Side-chain edits in a minibinder against a Bradyrhizobium DUF992 protein

The target was a DUF992 domain-containing protein from Bradyrhizobium, or possibly a single domain of it. Its site combined largely nonpolar strand surfaces with loops containing glycine, proline and several polar residues.

Target sequence: MKPSRRACAAGLALGLLTASGTARADTIARYDCTIVGTVGIEPIGDRPGHMLVSLQYSCIGIDGLMKGATYTANVSSEWENQKGTYLYGAGIHRMTDGYAVAVLSDGTGSVVMKDGAPAISEATGKVVFKLASGRFAALAGRTANFTARLVGPGHLVYELTD

The starting binder, 77 residues in three helices, was: SEEELYEALMEILERAQEIFRSDPDKSAELADYFFQIIFFVQALMNPDDYDVDDDEFDRTLDNLEELAEEMVEEYGN

The two are predicted to dock like this:
């Protein structure tokens, strides 16, 4: 049985939420992301199911200032009891005329169970842009909010707003 | 019994971790199985913390057993 992962993705109409909730929030980027490389899931060792998770993403910008850019990132998080706390995250946004480095300042994730299976997996937090140049130059030194939502096996939507 | 459940859940978790570690090249697809198994085990061990009532408990246990069997069949050799 493959519970709900694709059904959850099909049921969310992002355009409607964007129109209603973002009248003043500017979308810096929306990325379509794939988990790449080796996934790390290791016990911390103090309690069953208390895990250190390490992930790498490769993303393509589908909307916003960074449309057409690539974003590659590494993150590490600690998970227990359907909740995660991000310990480290950093990545690079690239396109022909734009470059930016983003570093996680804080983030949390959660999983909601439905019908005895994970149904919704979301993470939110903040990143700080360090170096930013070219068309991304105005981002240098600024903080942005991120959201990440799992939309299928190994696939997520990553959104940056300010 | 609670002790029998705990031991069965730990055995499943350990087996899933063995399979996950056995093929680093497939870690992304194995992560889908292992991550779900971890969440099922935690929910069954702490049903109040996960808002799991008796009906949901039975479904979660069935889902765990089915997922663990599938992982072993596809990847366990």
């Amino acid at each position: 049985m493959k519970p709900s992962r694709r059904a959850c993705a099909a049921g969310l109409a992002l355009g409607l939420l964007t129109a209603s909730g973002t009248a003043r929030a500017d979308t810096i980027a929306r990325y379509d992301c794939t988990i790449v490389g080796t996934v790390g899931i290791e016990p911390i060792g103090d309690r069953p199911g208390h895990m250190l998770v390490s992930l790498q993403y490769s993303c393509i910008g589908i909307d916003g200032l960074m449309k057409g850019a690539t974003y590659t990132a590494n993150v590490s998080s600690e998970w227990e009891n359907q909740k995660g706390t991000y310990l480290y995250g950093a990545g690079i946004h690239r396109m022909t005329d734009g470059y930016a480095v983003a570093v996680l300042s804080d983030g949390t994730g959660s999983v909601v169970m439905k019908d005895g299976a994970p149904a919704i997996s979301e993470a939110t937090g903040k990143v700080v842009f360090k170096l930013a140049s070219g068309r991304f130059a105005a981002l240098a030194g600024r903080t942005a909010n991120f959201t990440a939502r799992l939309v299928g096996p190994g696939h997520l939507v990553y959104e940056l707003t300010d | 019994s609670e002790e029998e459940l705990y031991e069965a859940l730990m055995e499943i978790l350990e087996r899933a971790q063995e399979i996950f570690r056995s093929d680093p090249d497939k870690s992304a697809e194995l992560a889908d199985y292992f991550f779900q198994i971890i969440f099922f085990v935690q929910a069954l061990m702490n049903p109040d913390d996960y808002d799991v009532d008796d009906d949901e408990f039975d479904r979660t246990l069935d889902n765990l057993e089915e997922l663990a069997e599938e992982m072993v069949e596809e990847y366990g050799n």

In the starting model, the binder's first helix lay against target V39, I41, E42, P43 and P48. Its second helix ran from target V39 across M51, W79 and V111 to P118. The following loop met target N81 and Q82, and the third helix reached target D115 and G116.

However plausible, the structures and binding effects described here were computed, not measured. Each mutant was made from the running best, initially the starting design, and compared with it. All edits were to the binder.

1. With M10L, the binder was predicted to hold the target far more loosely. M10, in the first helix, had rested against target P48. The mutant could not be placed reliably on the target, so its contacts were unknown. Branched leucine may have lacked the reach and flexibility of methionine. The edit was dropped.

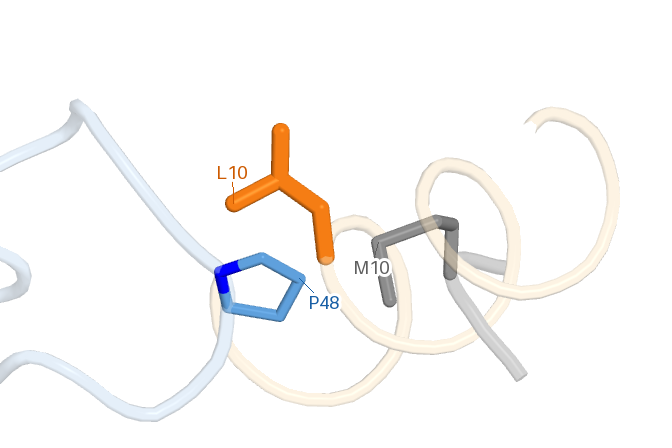
M10L beside target P48, with the old side chain in gray, the new one in orange and the target residue in blue. Throughout, dashed lines are the polar contacts of just the one model drawn; only those that persist from model to model count as bonds in the text.

2. The Q17H/S27L/D32N mutant's predicted grip was far looser than before. Q17 had lain against target P43, S27 had touched target V39 and hydrogen-bonded to its backbone, and D32 had lacked a steady partner. No dependable complex emerged to show which edit mattered, and none was kept.

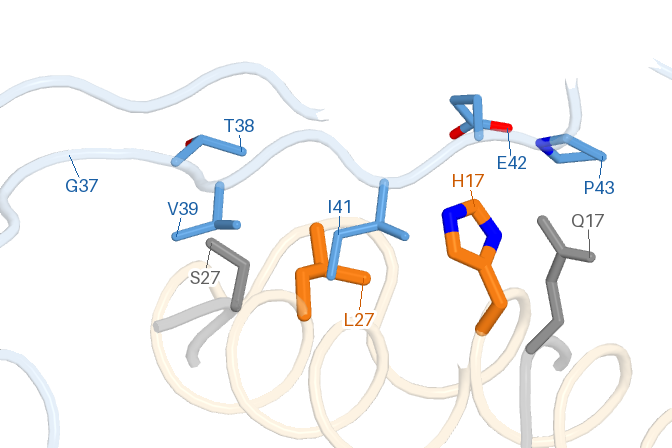
Q17H and S27L, laid onto the earlier design's pose, near target V39 and P43.

3. Against the target, Y50H was predicted to perform far worse than the running best. The loop tyrosine had leaned on target N81 and Q82 and hydrogen-bonded to N81. The mutant's position was uncertain, but histidine's smaller, more polar ring probably covered this patch less well. Tyrosine stayed.

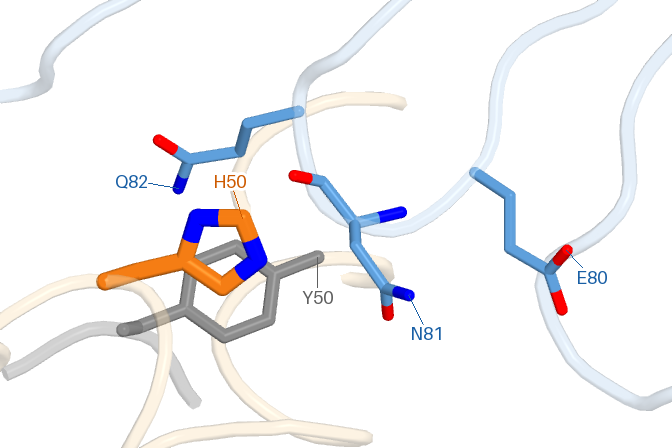
Y50H with target E80, N81 and Q82.

4. With L13H/Q17E/A28L, computed binding went down sharply. L13 had only grazed target G49, as A28 had target V39, while Q17 had met target P43. Polar histidine or bulkier leucine might have disturbed the fit of the helices, but without a reliable model this remained conjecture. The set was discarded.

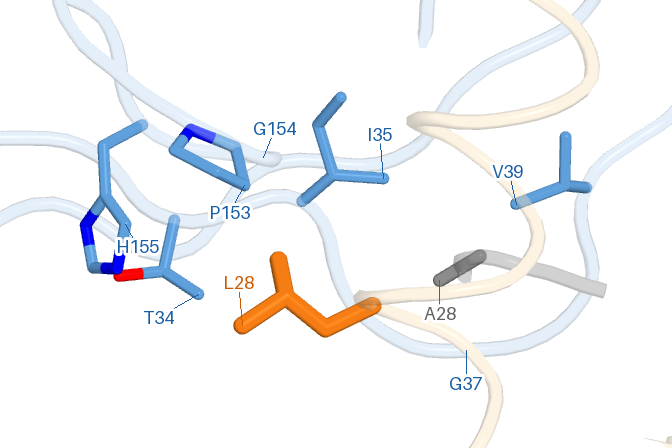
A28L near target I35, G37, V39 and P153.

5. With F20M/R21Y/E66K, the binder was predicted to bind more loosely. The edits removed an aromatic ring from target V39 and I41 and the positive partner of target E42; E66 had made no lasting contact. The mutant had no well-defined placement, leaving the cause unresolved, and the starting design stood.

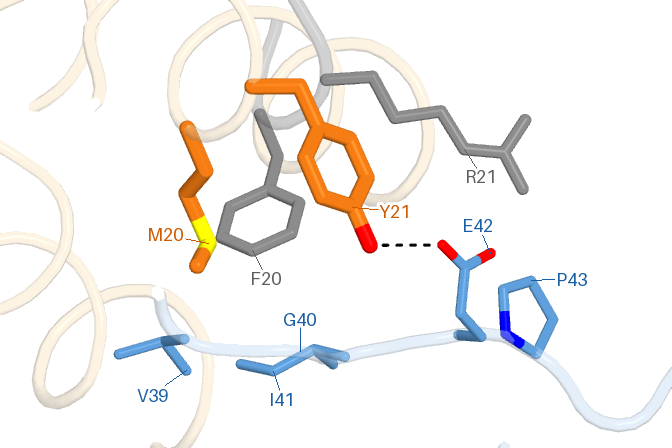
F20M and R21Y beside target V39, I41 and E42.

6. The F40M mutant's modelled grip was tighter than before. In the second helix, F40 had touched target M113, G116, A117 and P118, whereas methionine kept only A117 and P118. Binder F39 now reached target P118 and binder T60 met target G116, although binder I38 left target G49. A slimmer, flexible side chain may have let its neighbours settle against this stretch. The mutant became the running best.

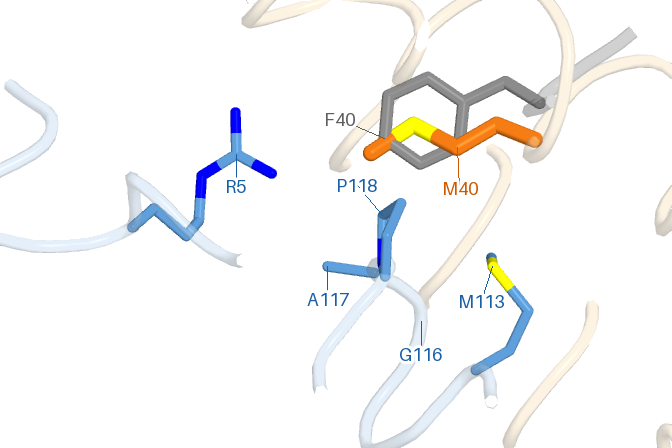
F40M with target M113, G116, A117 and P118.

7. D49E was predicted to perform about on par with the running best. Neither acid at this loop position held a steady target contact, consistent with a neutral exchange. A hydrogen bond appeared between the backbone of binder F39 and target Q82 without evident benefit, and the mutant was not adopted.

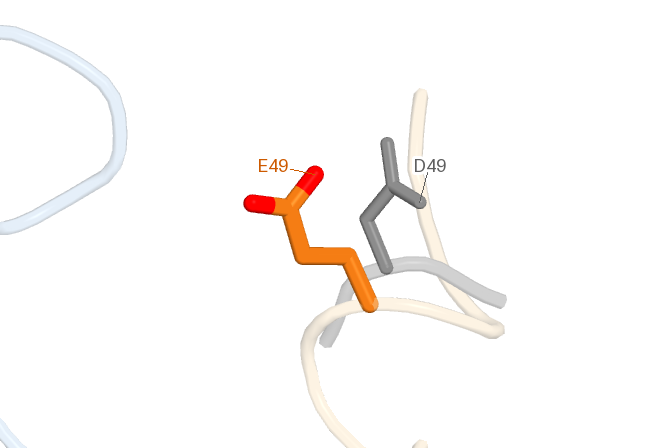
D49E, with no target residue near enough to be drawn.

8. With Q36T, predicted binding essentially stayed put. Both side chains lay against target P118 from the second helix, suggesting that this contact needed neither glutamine's length nor its amide. Q36 was retained.

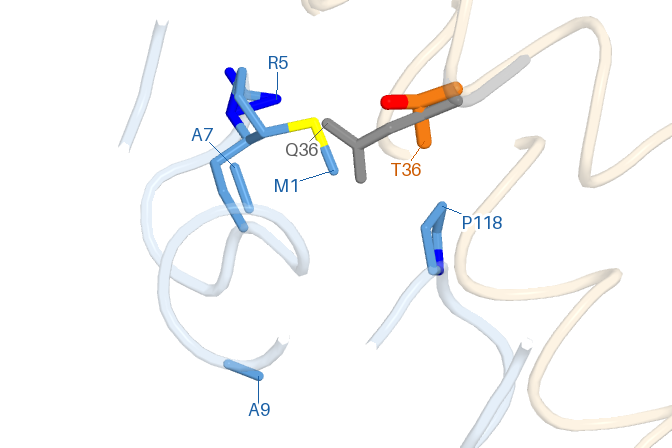
Q36T near target R5, A7, A9 and P118.

9. With R21K/F39S/Y50V, the binder was expected to bind far more loosely. Lysine preserved the charge that had paired with target E42, but two rings were removed: F39 from target M51, W79, V111 and P118, and Y50 from target N81 and Q82. Lost nonpolar coverage was a likely cause, though no trustworthy complex supported it. The edits were rejected.

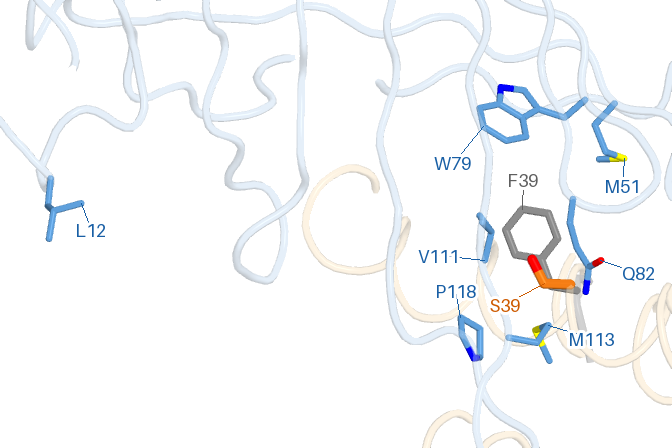
F39S among target M51, W79, V111 and P118.

10. The F20M/Q36M/Y50H mutant's computed grip was far looser than before. The original residues had met the target at V39 and I41, at P118, and at N81 and Q82, respectively; the new contacts could not be established. Y50H had already been damaging alone and might have sufficed here. Nothing was carried forward.

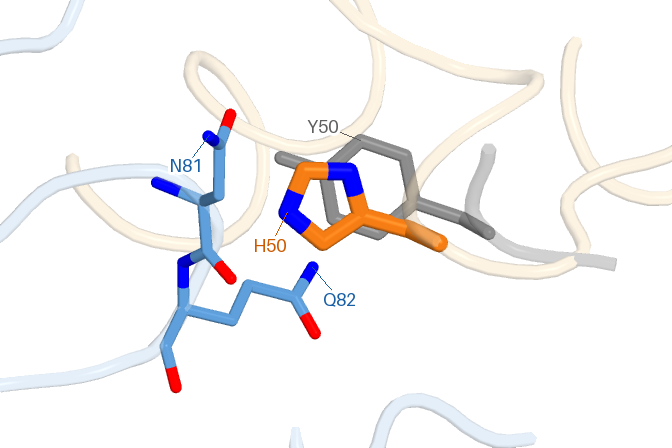
Y50H beside target N81 and Q82.

11. Against the target, S27Y/A31W/F39Y was predicted to perform far worse than the running best. Small S27 and A31 had both sat against target V39, where large rings could plausibly clash. F39Y also added a hydroxyl to a ring that had faced target M51, W79, V111 and P118. The mutant's placement was too uncertain to separate these effects, and it was set aside.

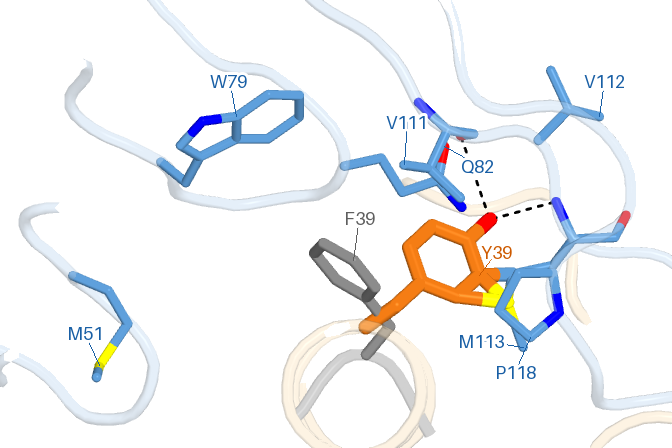
F39Y with target M51, W79, Q82, V111 and P118.

12. With S27L alone, modelled binding went down. Serine had fitted against target T38 and V39 and bonded to the V39 backbone. Leucine offered more bulk and no hydroxyl, which may have suited this loop poorly, although no reliable arrangement was obtained. Serine stayed.

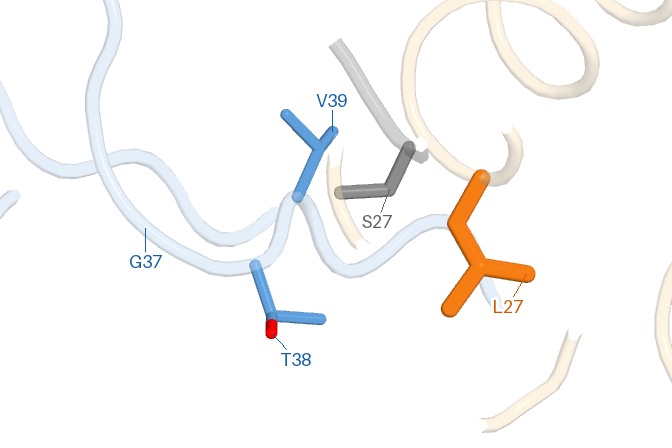
S27L, laid onto the earlier design's pose, beside target G37, T38 and V39.

13. With F35D/E56R/L67M, the binder was predicted to hold far more loosely. F35 had covered target I41, M51 and V53, E56 had bonded to the backbone of target D115 and G116, and L67 had lacked a steady contact. Placing a charge on the nonpolar patch seemed the likeliest penalty, but the edits were not separated and the complex was unresolved. All were dropped.

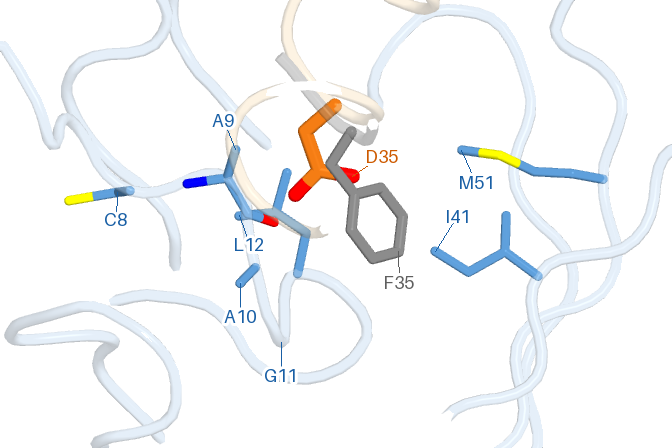
F35D, laid onto the earlier design's pose, near target L12, I41 and M51.

14. The K26R/Q42L/D49E mutant's predicted grip was far tighter than before. In the second helix, Q42 had hydrogen-bonded to the backbone of target P48 and G49; leucine instead laid nonpolar surface against both. R26, like lysine, had no steady partner, and E49 merely brushed target Q82. Binder F35 gained target V111 and I120 while leaving V53, and binder S27 left target T38. Since D49E alone had been neutral, Q42L was a plausible contributor, but it was never isolated. All three edits entered the running best.

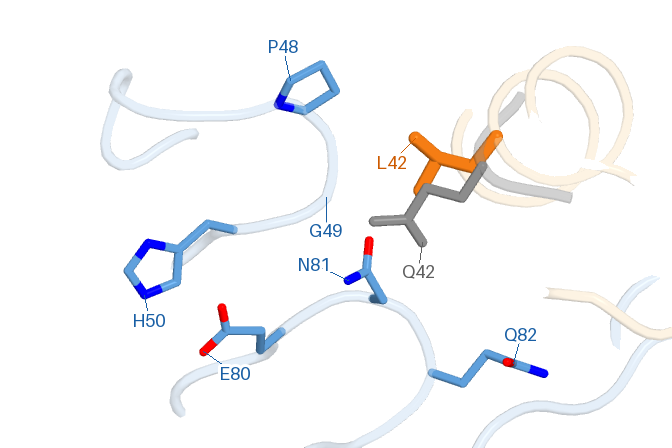
Q42L with target P48, G49 and N81.

15. F20L/P24S/D32I was computed to perform far worse than the running best. Leucine scarcely reached target I41, on which F20 had rested. S24 lost proline's faint contact with target T38, and I32 skimmed target I35 and G154 instead of P153. Binder S27 came away from target V39, and binder R59 from target G116. New links from binder R26 to target E42 and binder E56 to target K114 apparently could not offset the poorer fit around V39 and I41. The set was discarded.

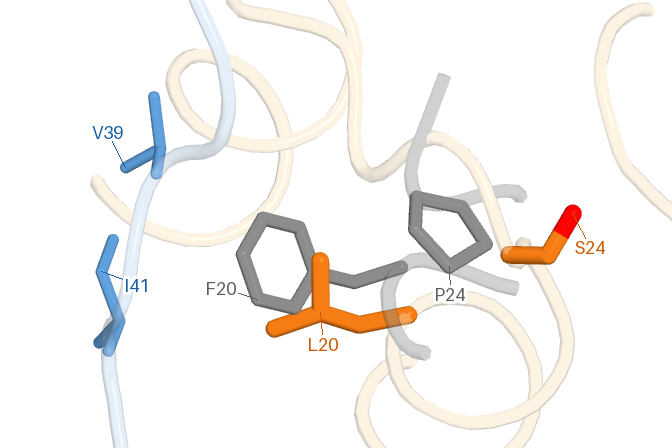
F20L and P24S with target V39 and I41.

16. With R21S/A28S/E56S, predicted binding stayed roughly where it was. S21 gave up the salt bridge to target E42, S28 remained marginal, and S56 lost the bonds to the backbone of target D115 and G116. Binder F35 also left target I41, and binder N63 lost its bond to target D115. Exposed polar links may have been worth little, or relief of the repulsion between binder E56 and target D115 may have compensated. The running best was unchanged.

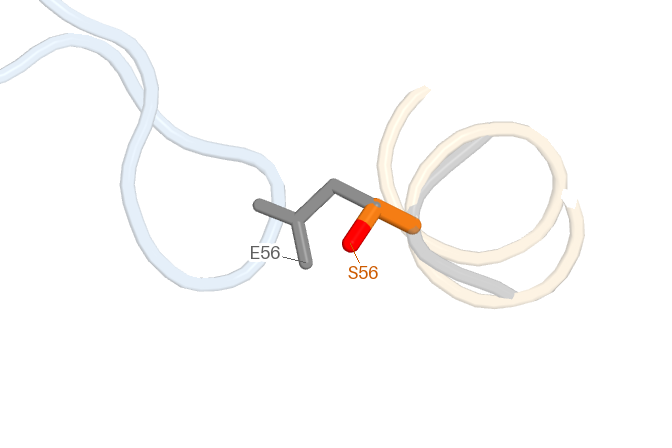
E56S, with the old binder laid onto the new pose and no target residue close enough to be drawn.

17. With F34Y/F39M/Y50F, the binder was predicted to bind more tightly. Y34 kept the contact with target I41. M39 left target M51 and W79, retained N81, V111 and P118, and added Q82. F50 lay against target N81 and Q82, where tyrosine had most recently met Q82 and M113. Binder L42 reached target N81, and binder E49 hydrogen-bonded to N81 and, through its own backbone, to Q82, while binder F35 lost target I120. A closer fit around this target loop may have explained the gain, though no single edit could be credited. The mutant became the running best.

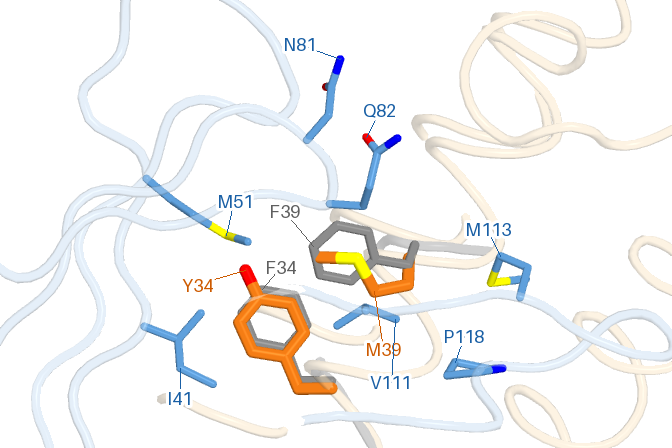
F39M and F34Y with target I41, N81, Q82, V111 and P118.

18. The D25L mutant's modelled grip was not appreciably tighter or looser than before. The loop aspartate had lacked a steady contact, whereas the backbone of L25 bonded to target T38. Binder R26 met target T38 and the V39 backbone, and binder R21 reached target P43, but binder S27 lost its hold on V39. One set of contacts seemed to replace another, and the edit was not kept.

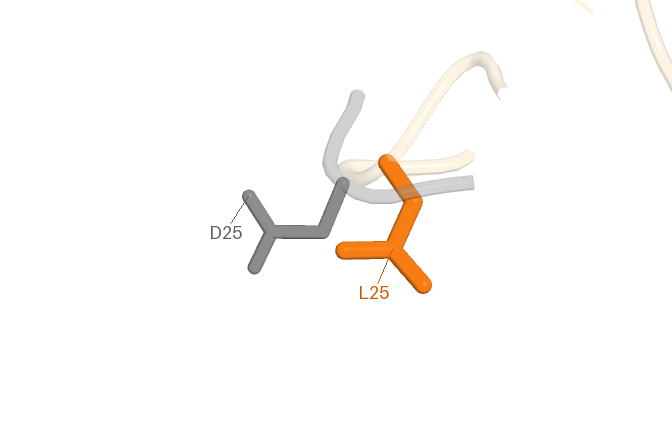
D25L, with no target residue within drawing distance.

19. Against the target, D32E/A43R/E49Q was predicted to perform far worse than the running best. E32 still met target P153. R43 kept alanine's contact with target M113, reached N81 and bonded to Q82, while Q49 lost glutamate's bonds to N81 and Q82. Binder F35 left target M51 and V111, and binder M40 left target P118. The long arginine may have displaced the binder's loop and loosened the nonpolar centre, although it was not tested alone. The edits were rejected.

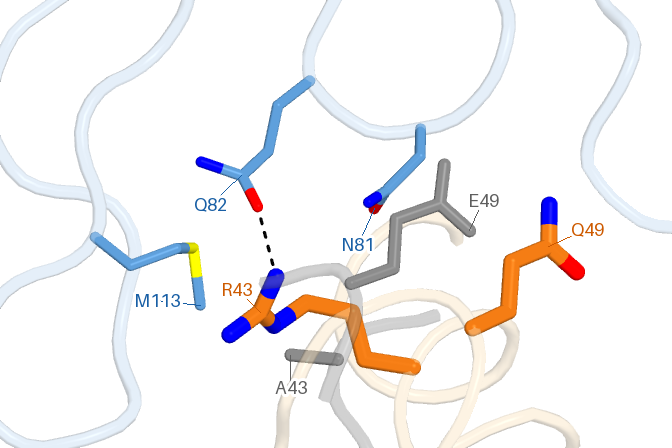
A43R and E49Q beside target N81, Q82 and M113.

The best design overall was mutant 17, which carried K26R/F34Y/F39M/F40M/Q42L/D49E/Y50F. Its interface was modelled with confidence, and it was predicted to bind far better than the starting design.

Final sequence: SEEELYEALMEILERAQEIFRSDPDRSAELADYYFQIIMMVLALMNPDEFDVDDDEFDRTLDNLEELAEEMVEEYGN

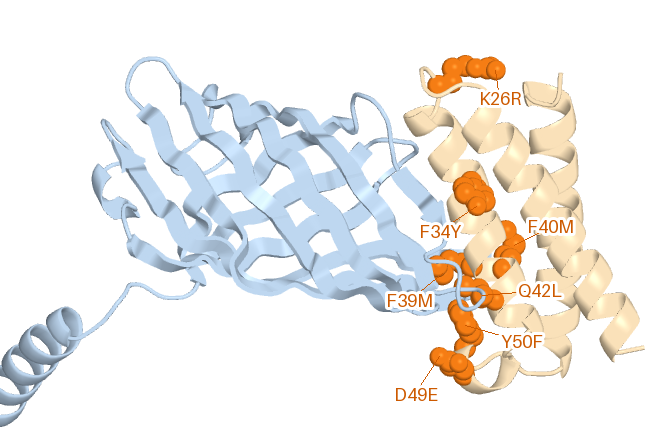
The final complex, with the target in pale blue, the binder in pale orange and the side chains changed from the start as orange spheres.

The predictions favored a largely nonpolar second helix as the main contact surface. In the best design, binder F35 covered target I41, M51, W79 and V111, flexible methionines at 39 and 40 met target P118, and L42 lay against target P48 and G49. Of the retained edits, only F40M showed a gain by itself. On one flank, the favored arrangement placed aromatic residues at binder 20 and 34 against target I41, and small ones at 27 and 31 against target V39. On the other, it kept binder M10 and placed phenylalanine or tyrosine at 50, with E49 nearby, against target N81 and Q82. Binder positions 21, 25, 36 and 56 each tolerated at least one substitution.

The predictions disfavored leucine at binder 10 or 27 and histidine at 50, each tested alone. Less certainly, because the edits came in groups, they argued against losing the ring at 20, a charge at 35, a small polar residue at 39, and bulky side chains at 31 or 43. New polar links did not rescue predicted binding in the mutants that lost several nonpolar contacts.